Designing an antibody against a DUF551 domain-containing protein

A histidine, whose ring can both pack and hydrogen-bond, sits in an aromatic-rich loop of the target, a DUF551 domain-containing protein. The site also includes strand residues and a charged stretch of loop. The binder is an antibody Fv. All structures are modelled and all outcomes are predicted from them, not measured.

Target sequence: MSKWIKCSEMLPGNGCTDKEFLVYETLNNAVQHDYYIVPDDGRKPFWNHYGKYVTHWMPLPEPPQE

Starting design: VH: EVQLVESGGGLVKPGGSLKLSCAASGFDFSDYSMSWVRQSPEKRLEWVAEVSSSGIFTYYPDTLTGRFTISRDNAKNTLYLEMTSLRSEDTAMYYCASYKNHFAYWGQGTLVTVSA VL: DIVMTQSPSSLAVSVGEKVTMSCRSSQSLDDDDDEAYNLAWFQQKPGQSPKMLIYWDDKRSSGVPDRFTGSGSGTDFTLTISSVQAEDLAVYYCKQNIYPQTFGGGTKLEIK

In silico complex, binder last:
């Protein structure tokens, strides 16, 4: 069973730019979707919608199987 | 290459329903979240709905919750917006947009007119 | 919800002039250490759908000319056109990325 990953412990890798994840964010104290961004212009990696408010993440579930 | 084509707009009476479609091609549709954005006759832009790439998470402004339903069929590369209890203020051009390249790809829109 | 306020609502300039327009949010969009970039600018020419100009506060979308510059942070953002061209006749909208996403009311740019 997937568990929340603390951003302080580990972030998605550089191959994950523009990939969607489940996140927990502290602006609204809610579970959201967000995108992890690894820019190609020298900026630090960041979460597209919730930025520093993202404290935990996990992969999206796999699609349902037939 | 990337194409988003909306359809299903038209004239409808208040209280009525419509279901909009957006056919996507030229990219891996199932990798990206999708949105509907509308533009009123007064040219105000309003984000209407968003659905995650898997279809599991949906987001709406509070004022539209319960009346509008966004969904997607990743096997058909198609995005949908089901609208119910339509009001005259829902009259707008409805655009389909993809997160791909940070919402750089918008369709041409489909017009919805709600009039007695 | 975060309210986005644009000013001026319209302006008219001659070709070659510099234009600035403002977008202000009702609460901060970015952090102090540049770890969030929640503002975008769109251009909508007459009869067309909106097109992305600027995302991540100041990143030009592909094919957008160098004369367009996004700047600002926190609650105050500016779009600058360094030397306006006739084809820049459009309405310009800002948008913030935090849910629920919201647009400003637009700034109409006219060419004298």
């Amino acid at each position: 069973m997937s568990k929340w990953i603390k951003c302080s412990e580990m972030l998605p890798g550089n191959g994950c730019t523009d990939k969607e994840f489940l996140v927990y964010e502290t602006l609204n104290n809610a579970v959201q979707h967000d995108y992890y961004i690894v820019p190609d212009d020298g900026r630090k990696p960041f979460w597209n919608h919730y930025g520093k408010y993202v404290t935990h993440w996990m992969p999206l579930p796999e699609p349902p199987q037939e | 290459e990337v194409q988003l084509v909306e359809s299903g707009g038209g004239l409808v009476k208040p209280g009525g329903s419509l279901k909009l479609s957006c056919a996507a091609s030229g990219f891996d549709f199932s990798d990206y979240s999708m949105s509907w954005v509308r533009q009123s006759p007064e040219k105000r832009l309003e984000w209407v709905a968003e659905v995650s790439s898997s279809g599991i998470f949906t987001y709406y402004p509070d004022t539209l919750t319960g009346r509008f339903t966004i969904s997607r069929d990743n096997a058909k590369n198609t995005l949908y917006l089901e609208m119910t209890s339509l009001r005259s203020e829902d009259t707008a051009m409805y655009y389909c947009a993809s997160y791909k390249n940070h919402f750089a790809y918008w369709g041409q829109g489909t017009l919805v007119t709600v009039s007695a | 919800d975060i309210v986005m306020t644009q000013s001026p609502s319209s302006l008219a300039v001659s070709v070659g002039e510099k234009v600035t327009m403002s977008c202000r949010s009702s609460q901060s969009l970015d952090d102090d250490d540049d770890e969030a970039y929640n503002l975008a600018w769109f251009q909508q020419k007459p009869g067309q759908s909106p097109k992305m100009l600027i995302y991540w506060d100041d990143k030009r979308s592909s094919g957008v000319p160098d004369r367009f510059t996004g700047s600002g942070s926190g609650t105050d953002f500016t779009l600058t056109i360094s030397s306006v061209q006739a084809e820049d006749l459009a309405v310009y909208y800002c948008k913030q990325n935090i849910y629920p996403q919201t647009f400003g009311g637009g700034t109409k740019l006219e060419i004298k």

Numbering is sequential along each chain. Antibody residues are marked VH or VL, and unmarked residues belong to the target. Each design modifies the incumbent, the best so far.

Design 1. VH Ser52→Thr and VH Phe57→Asn in CDR-H2, with VL Asp31→Glu and VL Asp34→Ser in CDR-L1, leave the ranking about the same. The model cannot place either version reliably on the target, so there are no contacts to compare. The starting design stays.

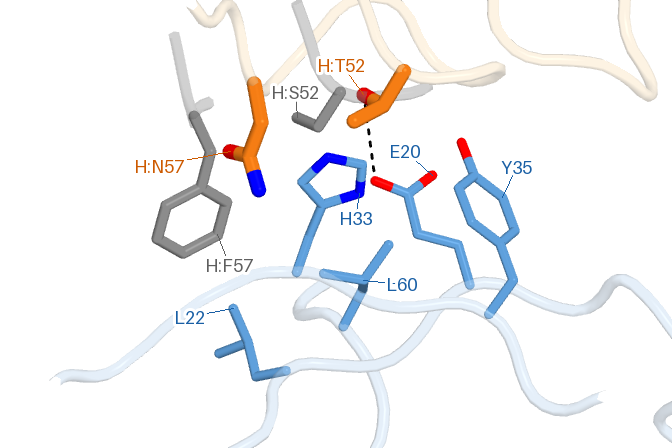
VH Ser52→Thr and VH Phe57→Asn, with old side chains gray, new ones orange, and target Glu20, Leu22, His33, Tyr35 and Leu60 blue. These views use one predicted model apiece and draw its polar contacts as dashes; a bond that most other predictions lack is treated as absent in the text.

Design 2. VH Glu50→Asn in CDR-H2 ranks worse and is dropped. It removes a negative charge, but with the binding mode still uncertain, no contact explains the loss.

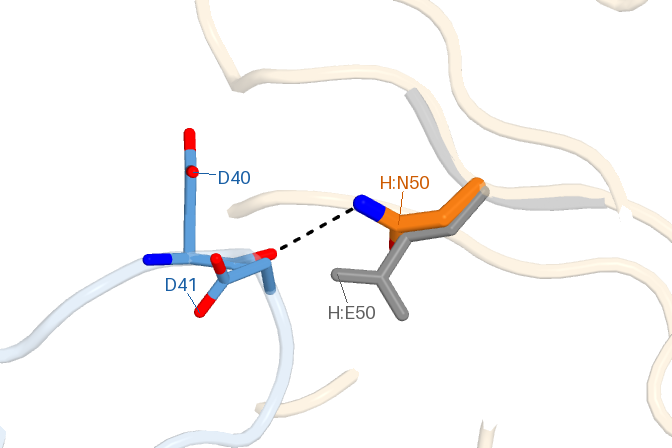
VH Glu50→Asn with target Asp40 and Asp41, the old binder superposed on the new pose.

Design 3. VL Tyr99→Asn in CDR-L3 is predicted to be helpful and becomes the incumbent. The antibody now adopts a defined position, with the asparagine against His49. The broad, rigid tyrosine ring may have fitted poorly there.

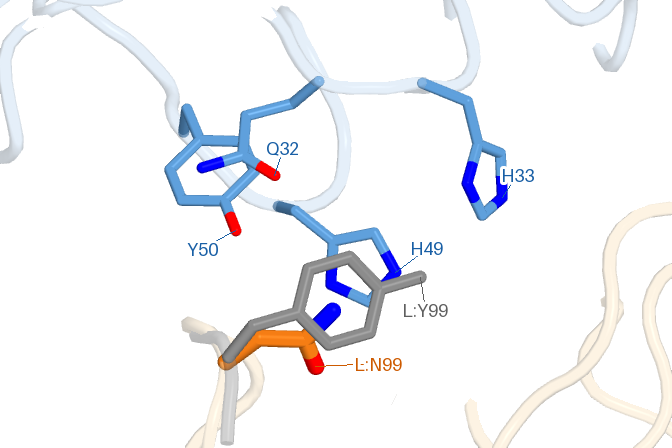
VL Tyr99→Asn with target Gln32, His33, His49 and Tyr50.

Design 4. VL Tyr37→Ser in CDR-L1 is computed to be unfavorable and is discarded. The tyrosine lies against Arg43, Lys44 and Phe46, whereas serine leaves the docking uncertain. At this stage, the interface may need more surface here than serine offers.

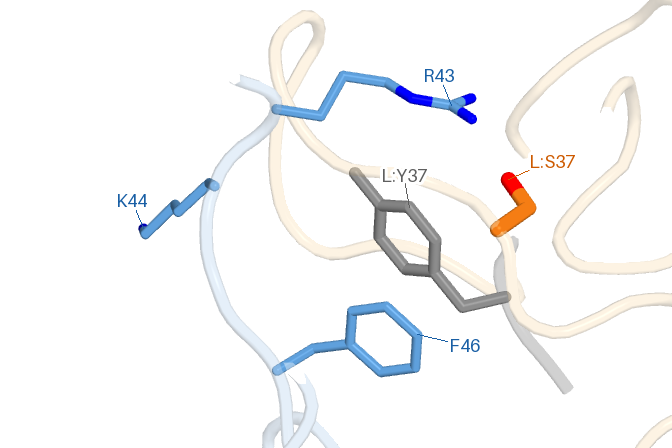
VL Tyr37→Ser with target Arg43, Lys44 and Phe46.

Design 5. VH Ser33→Lys in CDR-H1 and VL Asp32→Trp in CDR-L1 are expected to reduce affinity and are not kept. The serine hydrogen-bonds to Tyr35 and the aspartate forms a salt bridge with Lys44, but the variant has no dependable placement. Either larger side chain could be responsible.

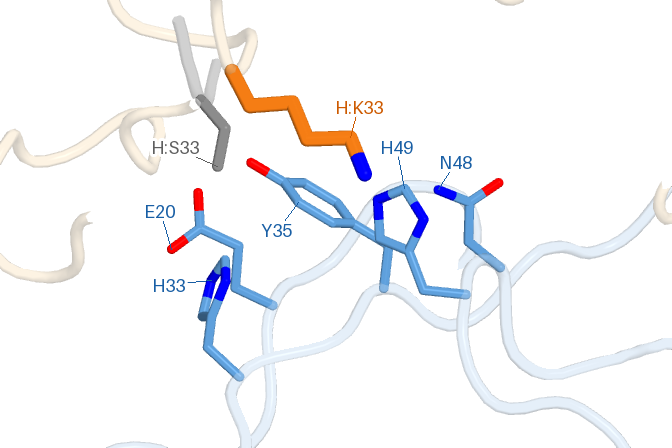
VH Ser33→Lys with target Glu20, His33, Tyr35, Asn48 and His49.

Design 6. VH Tyr32→Asp, VH Ser33→Asn, VH Phe57→Ser and VL Asp30→Val together rank worse, so the incumbent stands. VH Phe57 covers Leu22, His33 and Leu60; serine hydrogen-bonds to Glu20 and His33 but leaves both leucines. Salt bridges from VL Asp31 and VL Asp32 to Lys44 also disappear. These losses plausibly outweigh the gains, which include a bridge from VL Glu35 to Arg43.

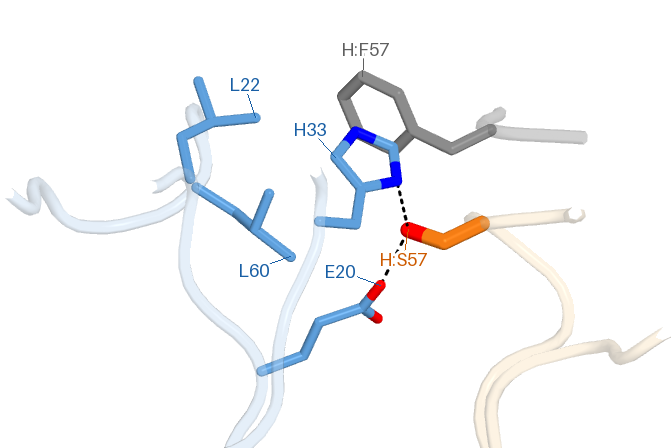
VH Phe57→Ser with target Glu20, Leu22, His33 and Leu60.

Design 7. VH Ser33→Glu and VL Asn99→Arg are expected to enhance affinity greatly, and both are carried forward. Where asparagine only rests on His49, arginine hydrogen-bonds to His49 and the His33 backbone while lying against His49 and Tyr50. Its length and hydrogen-bond donors appear to let it link loop and strand. The glutamate gives up serine's hydrogen bonds to Tyr35, stays against that ring, and bonds to His49. This design cannot divide the credit between them.

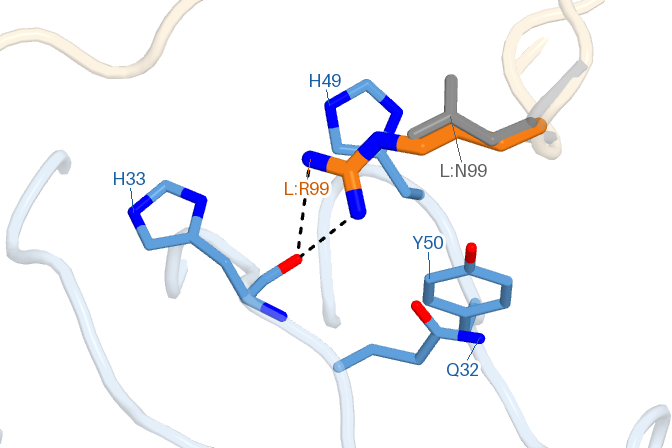
VL Asn99→Arg with target Gln32, His33, His49 and Tyr50.

Design 8. VL Asp30→Ser and VL Glu35→Asp in CDR-L1 are predicted to be harmless, but bring no gain and are not adopted. VL Ser30 turns a glancing contact with Lys52 into a backbone hydrogen bond, while VL Asp31 loses its packing there, perhaps an even trade. Neither acid at VL position 35 steadily meets the target.

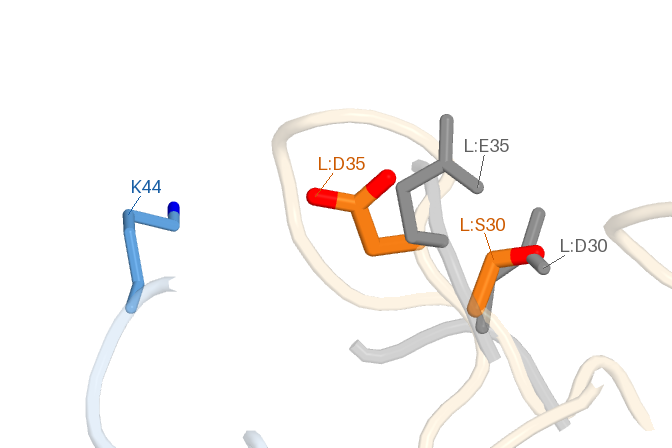
VL Asp30→Ser and VL Glu35→Asp with target Lys44.

Design 9. VH Ser53→Asp in CDR-H2, with VL Glu35→Asp, VL Ala36→Val and VL Asn38→Leu in CDR-L1, is computed to be favorable, and all four enter the incumbent. Leucine sets a nonpolar surface against His49, which asparagine only grazes. VH Asp53 packs against Glu20 and Tyr35 and hydrogen-bonds to the latter, although it exchanges serine's bond to Glu20 for a close approach of like charges. VL positions 35 and 36 make no lasting contact. Added packing, including VL Gln27 on Leu27 and VL Ile98 on Tyr53, may explain the gain, but no substitution is isolated.

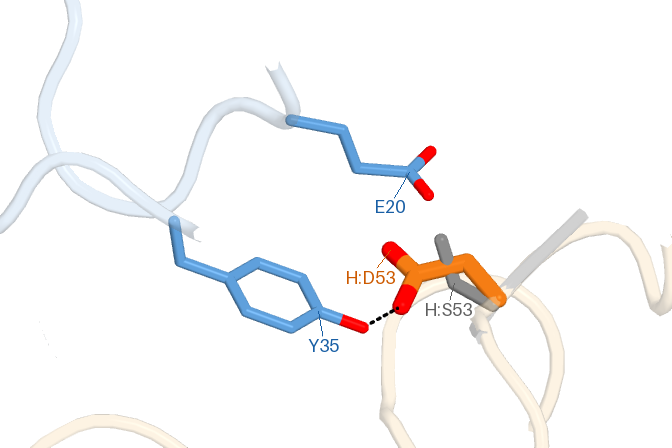
VH Ser53→Asp with target Glu20 and Tyr35.

Design 10. VH Phe57→Ser, VH Tyr59→His, VH Tyr99→Asp and VL Asp31→Glu are predicted to be harmful and are rejected. In CDR-H2, serine again abandons Leu22 and Leu60, and histidine loses tyrosine's hydrogen bonds to Gln32 and the His33 backbone. VH position 99 in CDR-H3 remains peripheral, and VL Glu31 keeps the contacts with Lys52, so CDR-H2 is the likelier source of the loss.

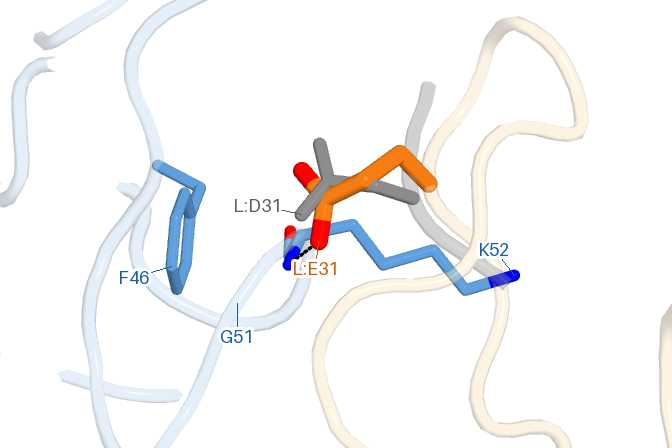
VL Asp31→Glu with target Phe46, Gly51 and Lys52.

Design 11. VL Arg99→Thr ranks far worse, and arginine stays. Threonine still hydrogen-bonds to His49 and touches Tyr50, but the bond to the His33 backbone goes, as does packing on His49 from this position and VL Leu38. This single substitution shows that the arginine matters, probably for its reach.

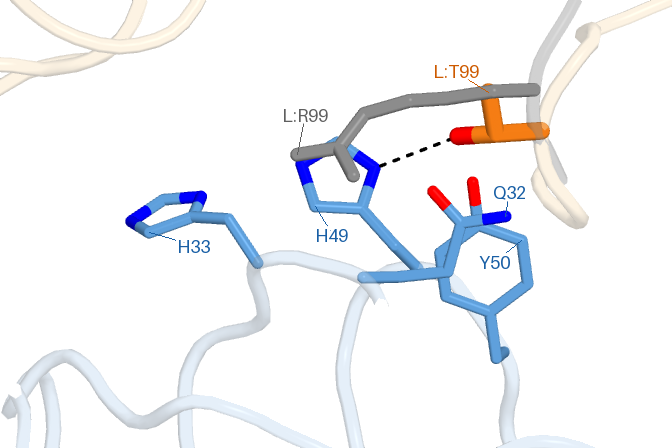
VL Arg99→Thr with target Gln32, His33, His49 and Tyr50.

Design 12. VH Asp53→Asn, VH Asn101→Lys, VH Phe103→Thr and VL Tyr37→Asn rank about level with the incumbent, which is retained. VH Asn53 replaces the like-charge pairing with a hydrogen bond to Glu20. In CDR-H3, lysine loses asparagine's packing on Ile37, and VH position 103 has no steady contact either way. VL Asn37 keeps Phe46 and bonds to Arg43 instead of the Lys44 backbone. Gains and losses may cancel.

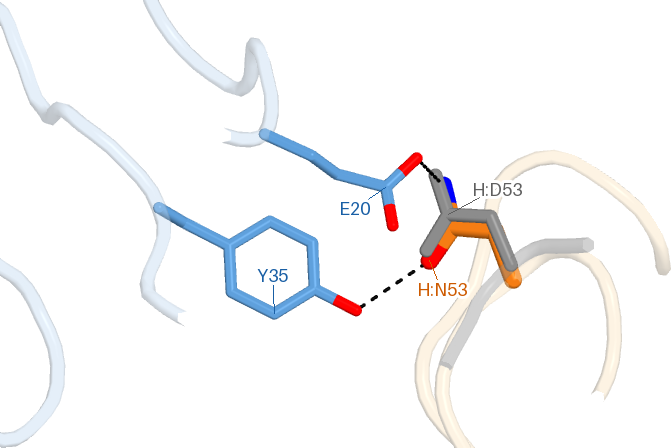
VH Asp53→Asn with target Glu20 and Tyr35.

Design 13. VL Asp31→Ser is computed to be neutral and is not kept. Aspartate's hydrogen bond to the Lys52 backbone gives way to serine's contact with Phe46, and VL Asp30 takes over at Lys52. VL Tyr37 loses its contacts at no net cost, suggesting that CDR-L1 can now sit in more than one way.

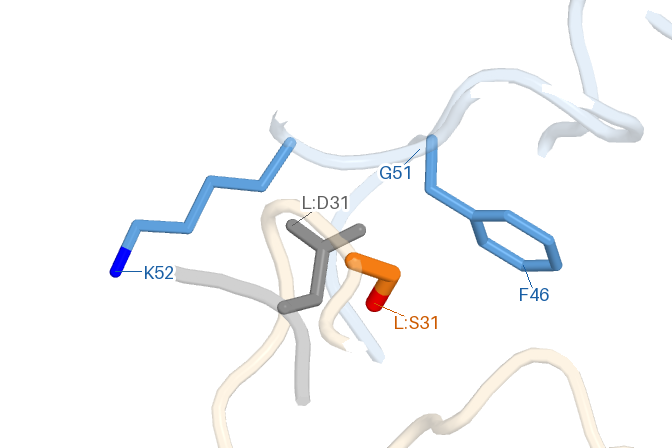
VL Asp31→Ser with target Phe46, Gly51 and Lys52.

Design 14. VH Asn101→Arg hardly moves the ranking, and the incumbent holds. Asparagine rests on Ile37, while arginine merely brushes Thr17, Asp18, Ile37 and Val38. The extra length apparently finds no firm partner.

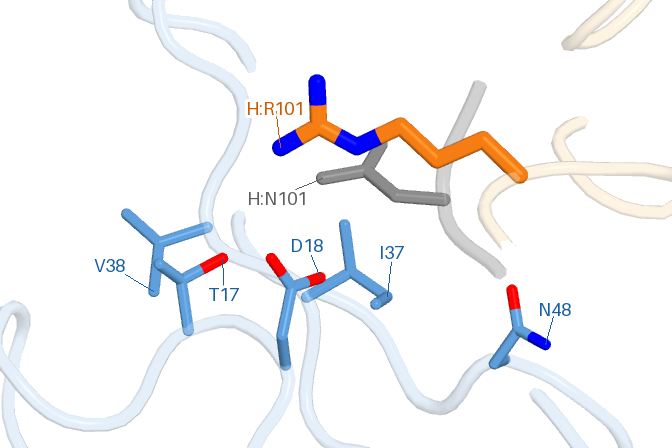
VH Asn101→Arg with target Thr17, Asp18, Ile37, Val38 and Asn48.

Design 15. VH Lys100→Arg in CDR-H3 and VL Asp31→Ser are predicted to be harmless but no better, so neither is carried forward. Lysine bonds to the Asp18 backbone; arginine forms a salt bridge with Asp18 and extends its packing beyond Tyr35 to Ile37 and Asn48. CDR-L1 shifts as in design 13. The contacts do not explain why the richer network earns nothing.

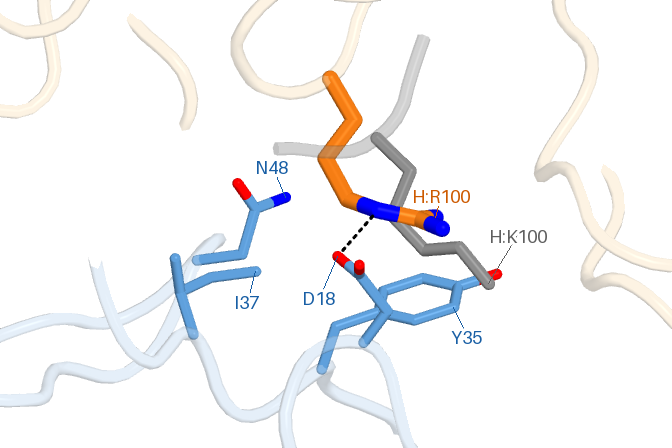
VH Lys100→Arg with target Asp18, Tyr35, Ile37 and Asn48.

Design 16. VH Asn101→Arg, with VL Lys59→Arg in CDR-L2, is expected to leave affinity about unchanged and is set aside. VH Arg101 this time keeps the packing on Ile37. VL Arg59 preserves lysine's salt bridges to Asp40 and Asp41, though it approaches the positive Arg43. Largely conserved chemistry fits the unchanged ranking.

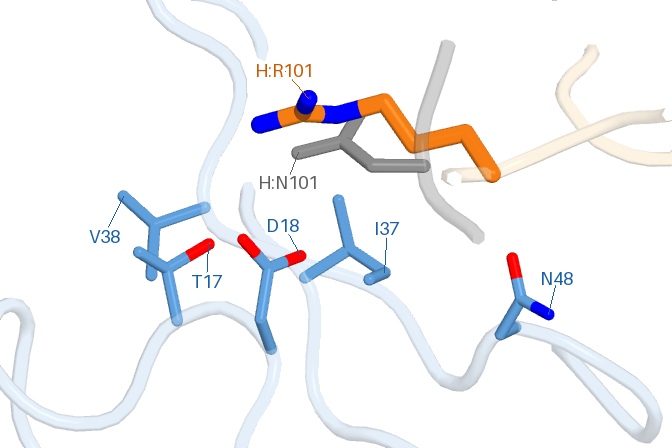
VH Asn101→Arg with target Thr17, Asp18, Ile37, Val38 and Asn48.

Design 9 is the best overall, ranking far better than the start, with a confidently modelled interface. It carries VH Ser33→Glu, VH Ser53→Asp, VL Glu35→Asp, VL Ala36→Val, VL Asn38→Leu and VL Tyr99→Arg.

Final design: VH: EVQLVESGGGLVKPGGSLKLSCAASGFDFSDYEMSWVRQSPEKRLEWVAEVSDSGIFTYYPDTLTGRFTISRDNAKNTLYLEMTSLRSEDTAMYYCASYKNHFAYWGQGTLVTVSA VL: DIVMTQSPSSLAVSVGEKVTMSCRSSQSLDDDDDDVYLLAWFQQKPGQSPKMLIYWDDKRSSGVPDRFTGSGSGTDFTLTISSVQAEDLAVYYCKQNIRPQTFGGGTKLEIK

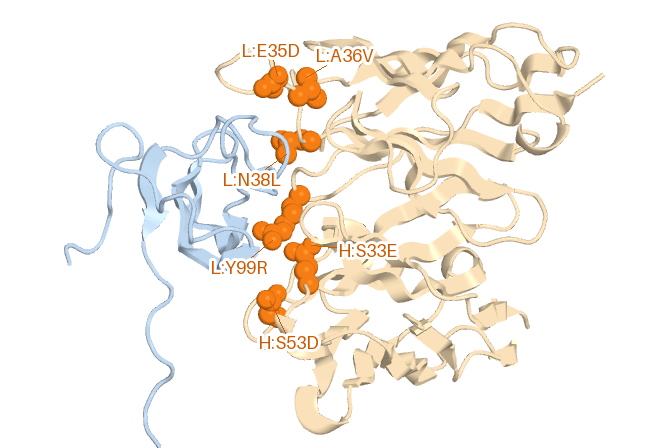
The final complex, with the target pale blue, the binder pale orange, and side chains that differ from the start as orange spheres.

Above all, the predictions favor a binder that surrounds His49. Arginine is the best residue tried at VL position 99, where it spans His49, Tyr50 and the His33 backbone. A hydrogen-bond acceptor, VH Glu33, and a nonpolar side chain, VL Leu38, also meet His49, though neither is tested alone.

Along the strands, the favored design keeps the aromatic VH Phe57 over Leu22, His33 and nearby Leu60, with VH Tyr59 bonding to Gln32 and a small polar residue at VH position 53 beside Tyr35. The charged loop meets opposite charges: VL Lys59 at Asp40 and Asp41, VL Asp58 at Arg43, and VL Asp33 at Lys44. VL position 31 and VH position 101 appear tolerant.

The predictions argue most clearly against threonine or tyrosine at VL position 99 and serine at VL position 37. Combined substitutions also caution against shrinking the CDR-H2 aromatics, or pairing lysine at VH position 33 with tryptophan at VL position 32.